# Designing a minibinder against janus-B

The target was the sex-regulated protein janus-B.

Target sequence: MASLSTIKDVDIDPSGVFKYILIEATDKATRESKMIVRGYGKCPYHADILDSVKEKETKDSKFKCVGGGRINHDNDNKKILVYGYSVGYGKADHQITVDILKKDYPEYKIEFSDEGY

Starting binder sequence: MSPVERIVKIYLEGLAERVRNLVKKLERMINSGEGVTIEEILRAIEEFLIIQLDNFEELVYSLERERRKAQ

This is the structural model for those sequences.
Amino acid sequence: MASLSTIKDVDIDPSGVFKYILIEATDKATRESKMIVRGYGKCPYHADILDSVKEKETKDSKFKCVGGGRINHDNDNKKILVYGYSVGYGKADHQITVDILKKDYPEYKIEFSDEGY
Amino acid sequence: MSPVERIVKIYLEGLAERVRNLVKKLERMINSGEGVTIEEILRAIEEFLIIQLDNFEELVYSLERERRKAQ
Repeated sequence: MASLSTIKDVDIDPSGVFKYILIEATDKATRESKMIVRGYGKCPYHADILDSVKEKETKDSKFKCVGGGRINHDNDNKKILVYGYSVGYGKADHQITVDILKKDYPEYKIEFSDEGY
Repeated sequence: MSPVERIVKIYLEGLAERVRNLVKKLERMINSGEGVTIEEILRAIEEFLIIQLDNFEELVYSLERERRKAQ
């Protein structure tokens, strides 16, 4: 099993509106990669999220932010909306984010929008 | 391209797209609305501007991070 299996695919706040980033995690030894989603209301900026991931995750992998946005996690109604942009990293491919989230939140209505501000 | 130039380019390209999205929203409100009010138009513009203030603050933060790396 590759070391990537120790890295969660999704780690986001349990509710609320917060910034998120889409990250390419690459195992340094095997060069295998996967996309992971991270988002936290305690991080005022997208770069803070990446810093937190790099500090907390294994040093056996590299983490490259490939874009960002925001998540509205409406836990009460089982809905997630993925939207927006990261000023520093650009807009994530939100379809990728939605596909990843659906695996962790199979009962949710999960959508994205490219028409926001 | 330098990191600073890349950050500014991403910001400006994103800003241009977000302005186009505001225009489209206002056009839909005016063309499809039953008597869209001035208040509704101003609220839409205000919402946009509040979000752009947050985006500007992140631009400043991102550029400051790059400046500190050059030290």

Every structure and every change in binding described here came from computational prediction, and none was measured in the lab.

## Helix 2 opposite the target's Y117 and H46

Q52F appeared to have no effect on predicted binding, so the starting design remained the baseline, the best design so far. On the binder's helix 2, Q52 had only grazed the target's Y117, and phenylalanine found no lasting partner. The binder's I10 gained packing on the target's V87, to no evident benefit.

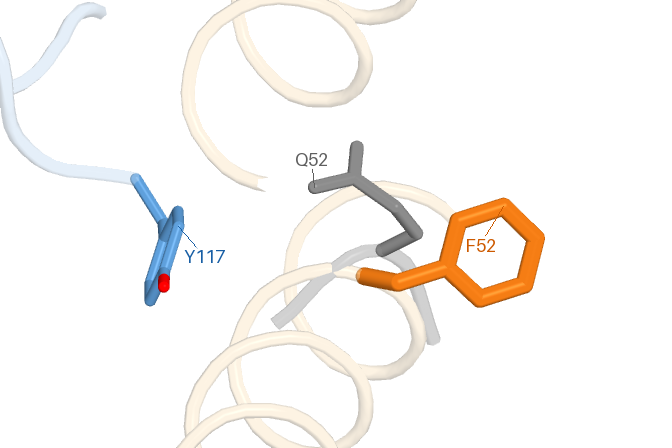
Q52F beside the target's Y117, with the old side chain in gray, the new one in orange and target residues in blue. Only one of the repeated predictions is pictured each time, with dashes for its possible hydrogen bonds; the discussion ignores those that don't recur across predictions.

Q52Y together with E58Q rendered the binder less potent in the prediction. Before the change, E58 on helix 2 had been busy: it formed a salt bridge with the target's K19, hydrogen-bonded to the side chain and backbone of H46, and packed against Y45, H46 and V87. The mutant could not be placed reliably on the target. We might suspect the lost charge, but two replacements came together, and both were dropped.

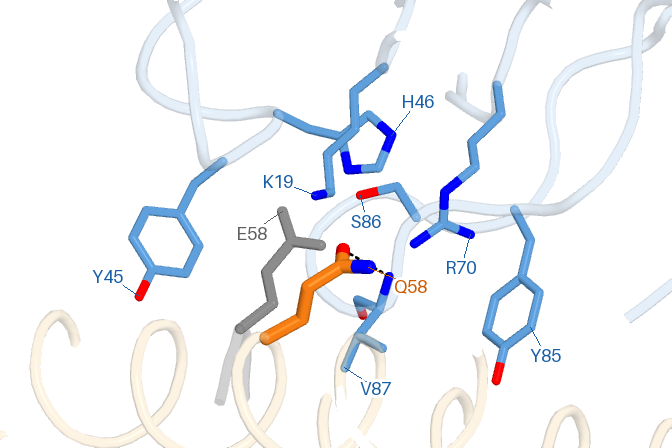
E58Q among the target's K19, Y45, H46 and V87.

For E58D alone, the computation gave weaker binding, and again no trustworthy complex. Aspartate kept the charge but was one carbon shorter. Reaching the target's K19 and H46 together probably took the full length of glutamate, so E58 stayed.

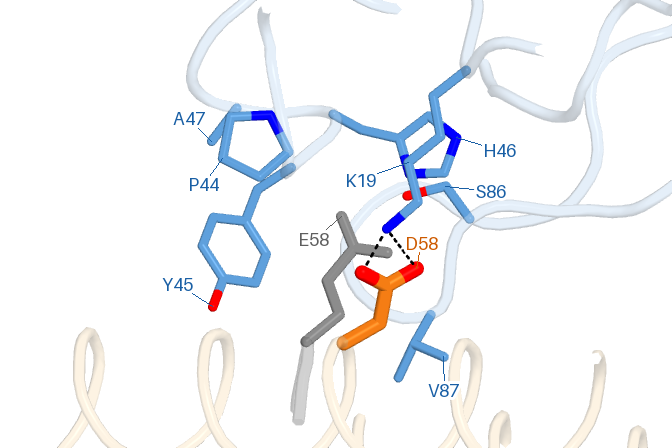
E58D near the target's K19, H46 and V87.

## The target's tyrosines Y85, Y117 and Y45

With R18M, predicted affinity improved over the baseline. On helix 1, methionine packed against the target's Y85 and Y117, just as arginine had. Elsewhere, the binder's I10 settled onto the target's Y85 and V87, and its I51 onto R70. Arginine had made no salt bridge here, so a neutral chain of similar reach may have sat more comfortably. M18 was carried forward.

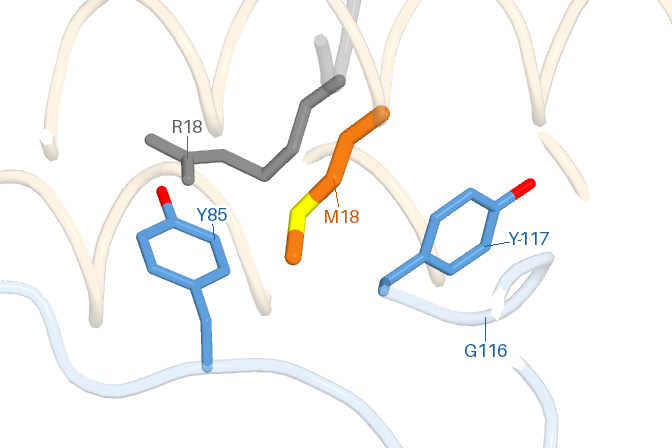
R18M with the target's Y85, G116 and Y117.

The predicted change for Y61R was a large decrease in binding. Y61, on helix 2, had rested against the target's Y45 and donated a hydrogen bond to D48. Arginine might in principle have paired with that aspartate, yet no dependable binding arrangement emerged. A flexible, charged chain was apparently a poor substitute for the ring, and we kept Y61.

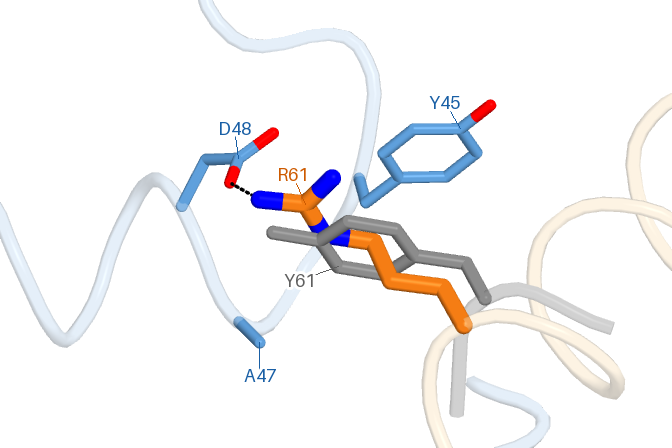
Y61R beside the target's Y45, A47 and D48.

Applied to this binder, G14L was predicted to be severely detrimental. Glycine on helix 1 had just brushed the target's Y85. Leucine packed against that ring, but the binder's I10 lost its own contact with it. Glycine probably let the helix approach closely, leaving too little room for a bulky side chain, and it was retained.

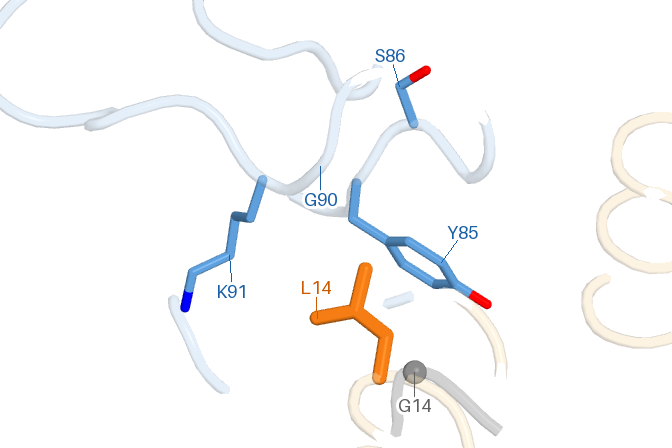
G14L with the target's Y85, S86, G90 and K91.

M18Q appeared to improve predicted binding, and became the baseline. Glutamine preserved the packing on the target's Y85 and Y117. The binder's N21 gained a hydrogen bond to the backbone of the target's D114, while its I51 left R70. Glutamine offered roughly methionine's reach with a polar tip, which may have suited a surface bearing tyrosine hydroxyls and exposed backbone.

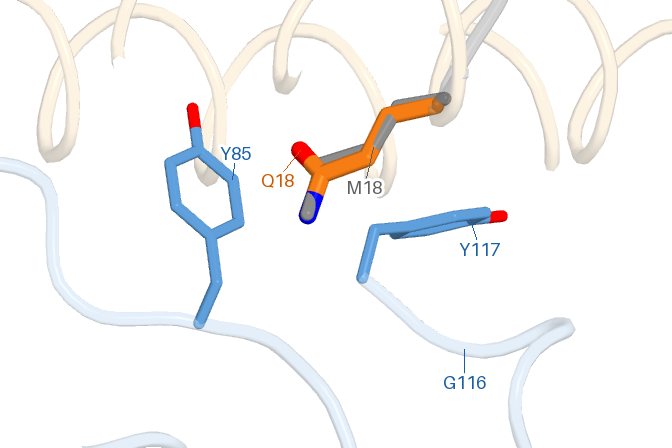
M18Q with the target's Y85, G116 and Y117.

## The helix faces and their margins

N55E with Y61F, both on helix 2, rendered the binder less potent in the model. Position 55 traded packing on the target's V87 for a salt bridge with R70. F61 packed on the target's Y45 and A47 but, lacking a hydroxyl, lost the bond to D48. The binder's Q18 switched from packing on Y85 to hydrogen-bonding with it, while its I10 lost the target's G90 and its N21 lost D114. The new salt bridge evidently did not offset the losses, though we could not divide the blame. Neither replacement was kept.

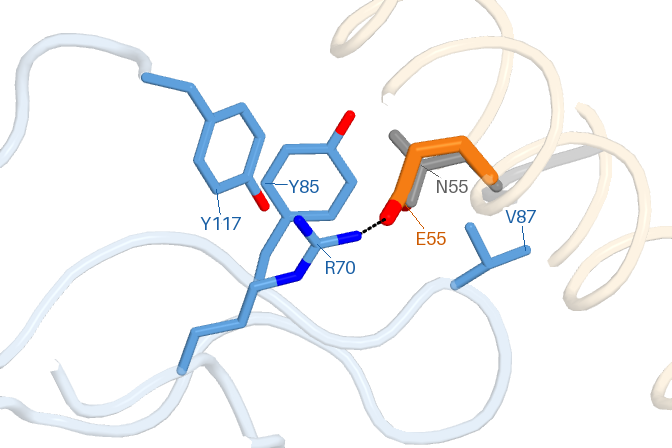
N55E among the target's R70, Y85, V87 and Y117.

For V19T with E57K, the computation gave tighter binding, and both entered the baseline. Position 19 on helix 1 had no persistent target contact before or after, and position 57 on helix 2 only skimmed the target's Y45 with either charge. The contacts did not explain the gain, nor could we credit either replacement alone.

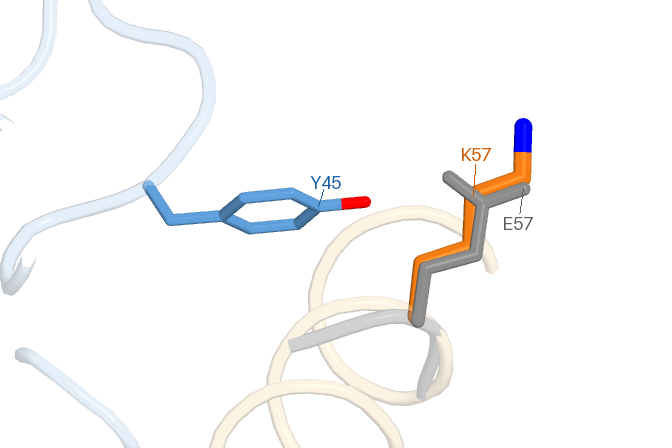
E57K near the target's Y45.

With L22T, predicted affinity declined from the baseline. Leucine on helix 1 had lightly touched the target's Y117, and threonine hydrogen-bonded to it. The binder's E47 also gained packing on Y117, and its N55 a hydrogen bond to Y85. However, the binder's N21 lost its bond to the backbone of the target's G116. The new contacts may have come at the price of a poorer fit nearby, and L22 stayed.

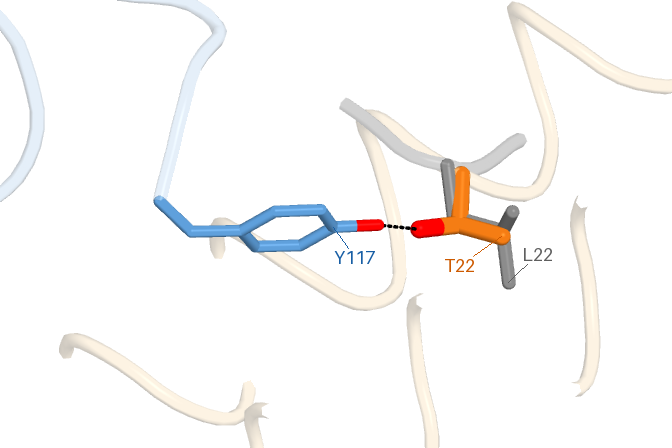
L22T beside the target's Y117.

For I50R, the predicted change in binding was essentially none. Neither side chain at this helix 2 position engaged the target, which probably explained why so drastic a swap was tolerated. The binder's E47 gained packing on the target's Y117, but the baseline stood.

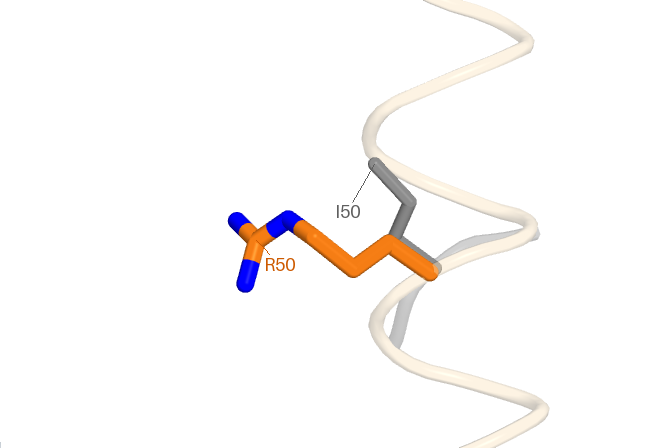
I50R, with no target residue close enough to be drawn.

## Helix 1 along the target's loops

Applied together, Q18N and G33E were predicted to be detrimental, and were discarded. Position 33, in a binder loop, made no sustained target contact in either form. The shorter N18 only grazed the target's Y85, G116 and Y117. The binder's N21 lost its contacts with the target's E115 and G116, and its R28 lost a salt bridge to E115, although its N55 gained a hydrogen bond to Y85. Insufficient reach at position 18 was a plausible cause, but this mutant did not isolate it.

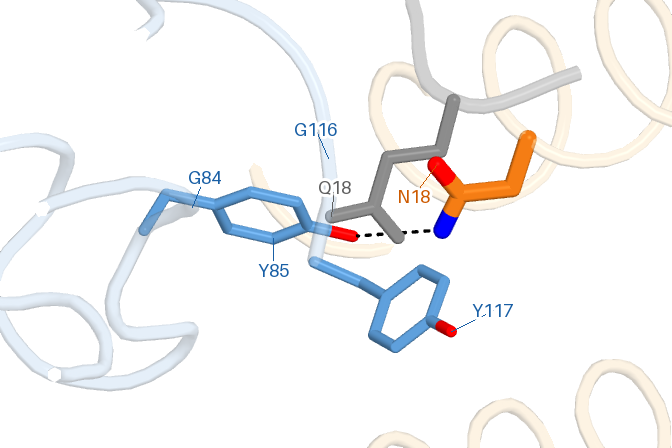
Q18N with the target's G84, Y85, G116 and Y117.

Q18A, on its own, appeared to impair predicted binding. Alanine still packed on the target's Y117 but no longer on Y85. Once more, the binder's N21 let go of the target's G116, and its R28 of E115. This supported the idea that position 18 needed enough length to span both tyrosines, so we kept Q18.

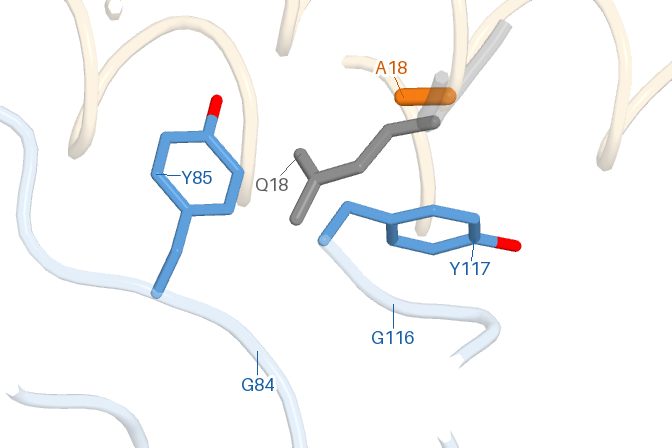
Q18A with the target's G84, Y85, G116 and Y117.

I10N rendered the binder more potent in the prediction, and was carried forward. Isoleucine on helix 1 had packed against the target's Y85, V87 and G90. Asparagine gave up Y85, kept the other contacts, and added a hydrogen bond to the backbone of V87. Its amide probably satisfied a polar group in that loop, as a hydrocarbon could not. The binder's N55 also gained a hydrogen bond to Y85, while its E17 came close to the target's like-charged D114.

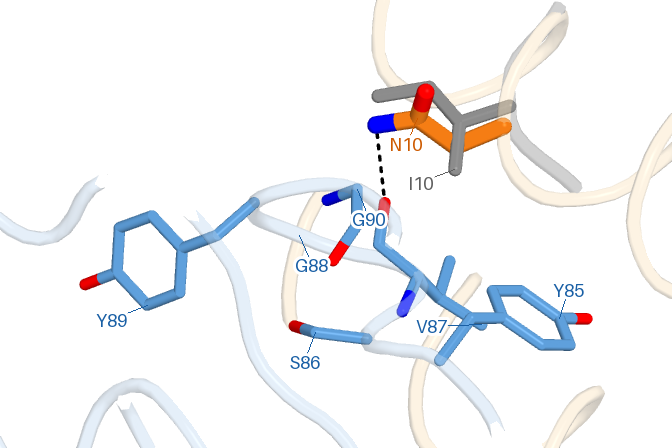
I10N along the target's loop from Y85 to G90.

## Around the target's R70, K19 and C-terminus

For I51D, the computation gave weaker binding. On the binder's helix 2, isoleucine had packed on the target's Y117. Aspartate kept that contact and added a salt bridge to R70. The cost of stripping water from a carboxylate, close to the binder's already negative D54, may have outweighed the pairing. We retained I51.

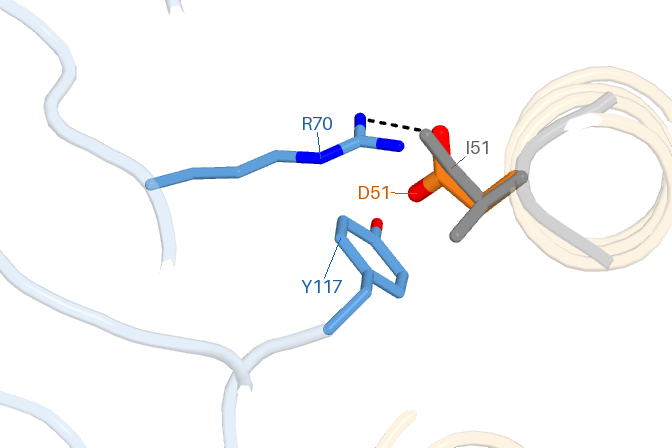
The binder's I51D with the target's R70 and Y117.

With L22I and E58K, predicted affinity fell far below the baseline, and neither was kept. No reliable complex was obtained. L22 had been only marginally in touch with the target's Y117, whereas E58 had held K19 and H46. Lysine there would have faced a like charge, a likely cause given that E58D alone had also done harm, though L22I could have contributed.

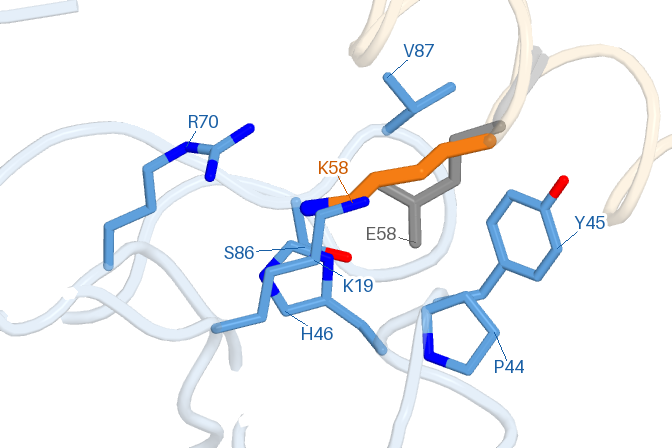
E58K, with the mutant laid onto the earlier design's pose, near the target's K19, Y45, H46 and V87.

For E47Y, the predicted change in binding was negligible, and the baseline stood. Glutamate on helix 2 had hardly reached the target's Y117, while tyrosine packed against it and hydrogen-bonded to its backbone. The binder's E17 also moved clear of the target's D114, but its N21 lost the bond to G116. Gains and losses may simply have cancelled.

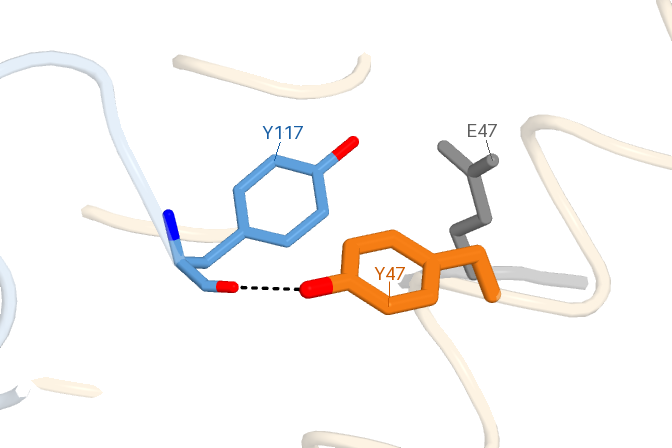
The binder's E47Y beside the target's Y117.

Applied together on helix 1, L15V and R28Q were predicted to be neutral, and were not adopted. Position 15 only brushed the target's Y85 either way, and Q28 gave up the salt bridge to E115. Meanwhile, the backbone of the binder's Y11 hydrogen-bonded to Y85, and its L22 and K25 packed on Y117. That salt bridge therefore seemed dispensable, at least alongside these new contacts.

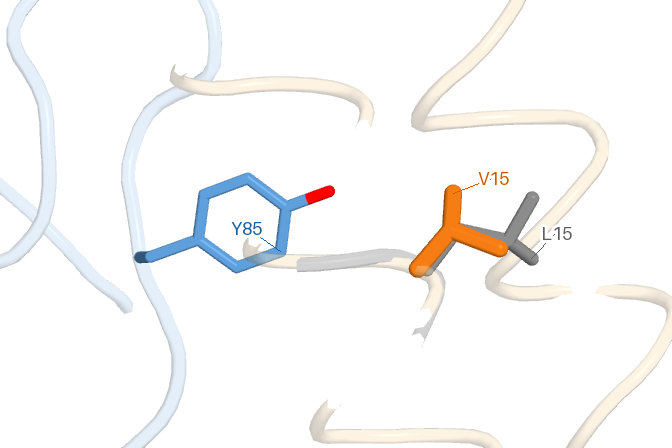
L15V near the target's Y85.

## The interface as a whole

The best design carried I10N, R18Q, V19T and E57K. It was predicted to bind far better than the start, with a confidently modelled interface.

Final binder sequence: MSPVERIVKNYLEGLAEQTRNLVKKLERMINSGEGVTIEEILRAIEEFLIIQLDNFKELVYSLERERRKAQ

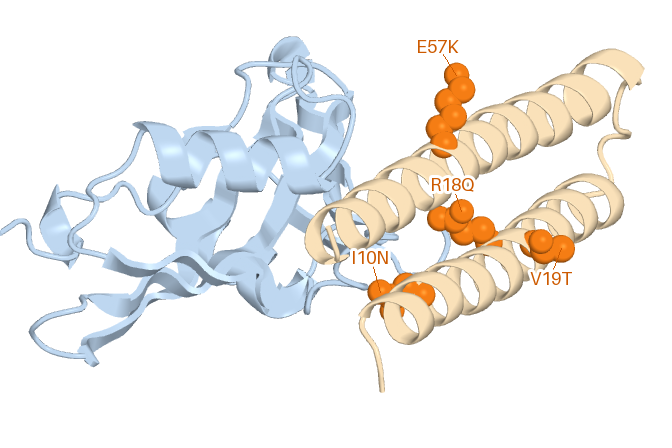
The final complex, with the target in pale blue, the binder in pale orange and the side chains that differ from the start as orange spheres.

So what did this target want? On the binder's helix 2, the predictions favored glutamate at 58, with the charge and length to engage the target's K19 and H46, and tyrosine at 61, with a ring for Y45 and a hydroxyl for D48. They preferred isoleucine to aspartate at 51, against the target's Y117. Around these, the binder's D54 paired with the target's K19 and R70, its R65 with D51, and its F48 and L59 packed on Y117 and V87 respectively, although none of those binder positions was varied.

On helix 1, the predictions favored asparagine at 10 to meet the backbone of the target's V87, glycine at 14 for a close approach to Y85, and a long neutral side chain at 18, best of all glutamine, across Y85 and Y117. The binder's N21 bonded to the target's backbone at D114 and G116, and mutants that disturbed those bonds never came out ahead.

The changes to avoid, on these predictions, were bulk at 14, short side chains at 18, threonine at 22, a shorter or non-acidic residue at 58, and arginine at 61. New salt bridges to the target's R70 brought no net gain, and the favored designs matched reach and polarity to the target's loops while leaving the existing anchors intact.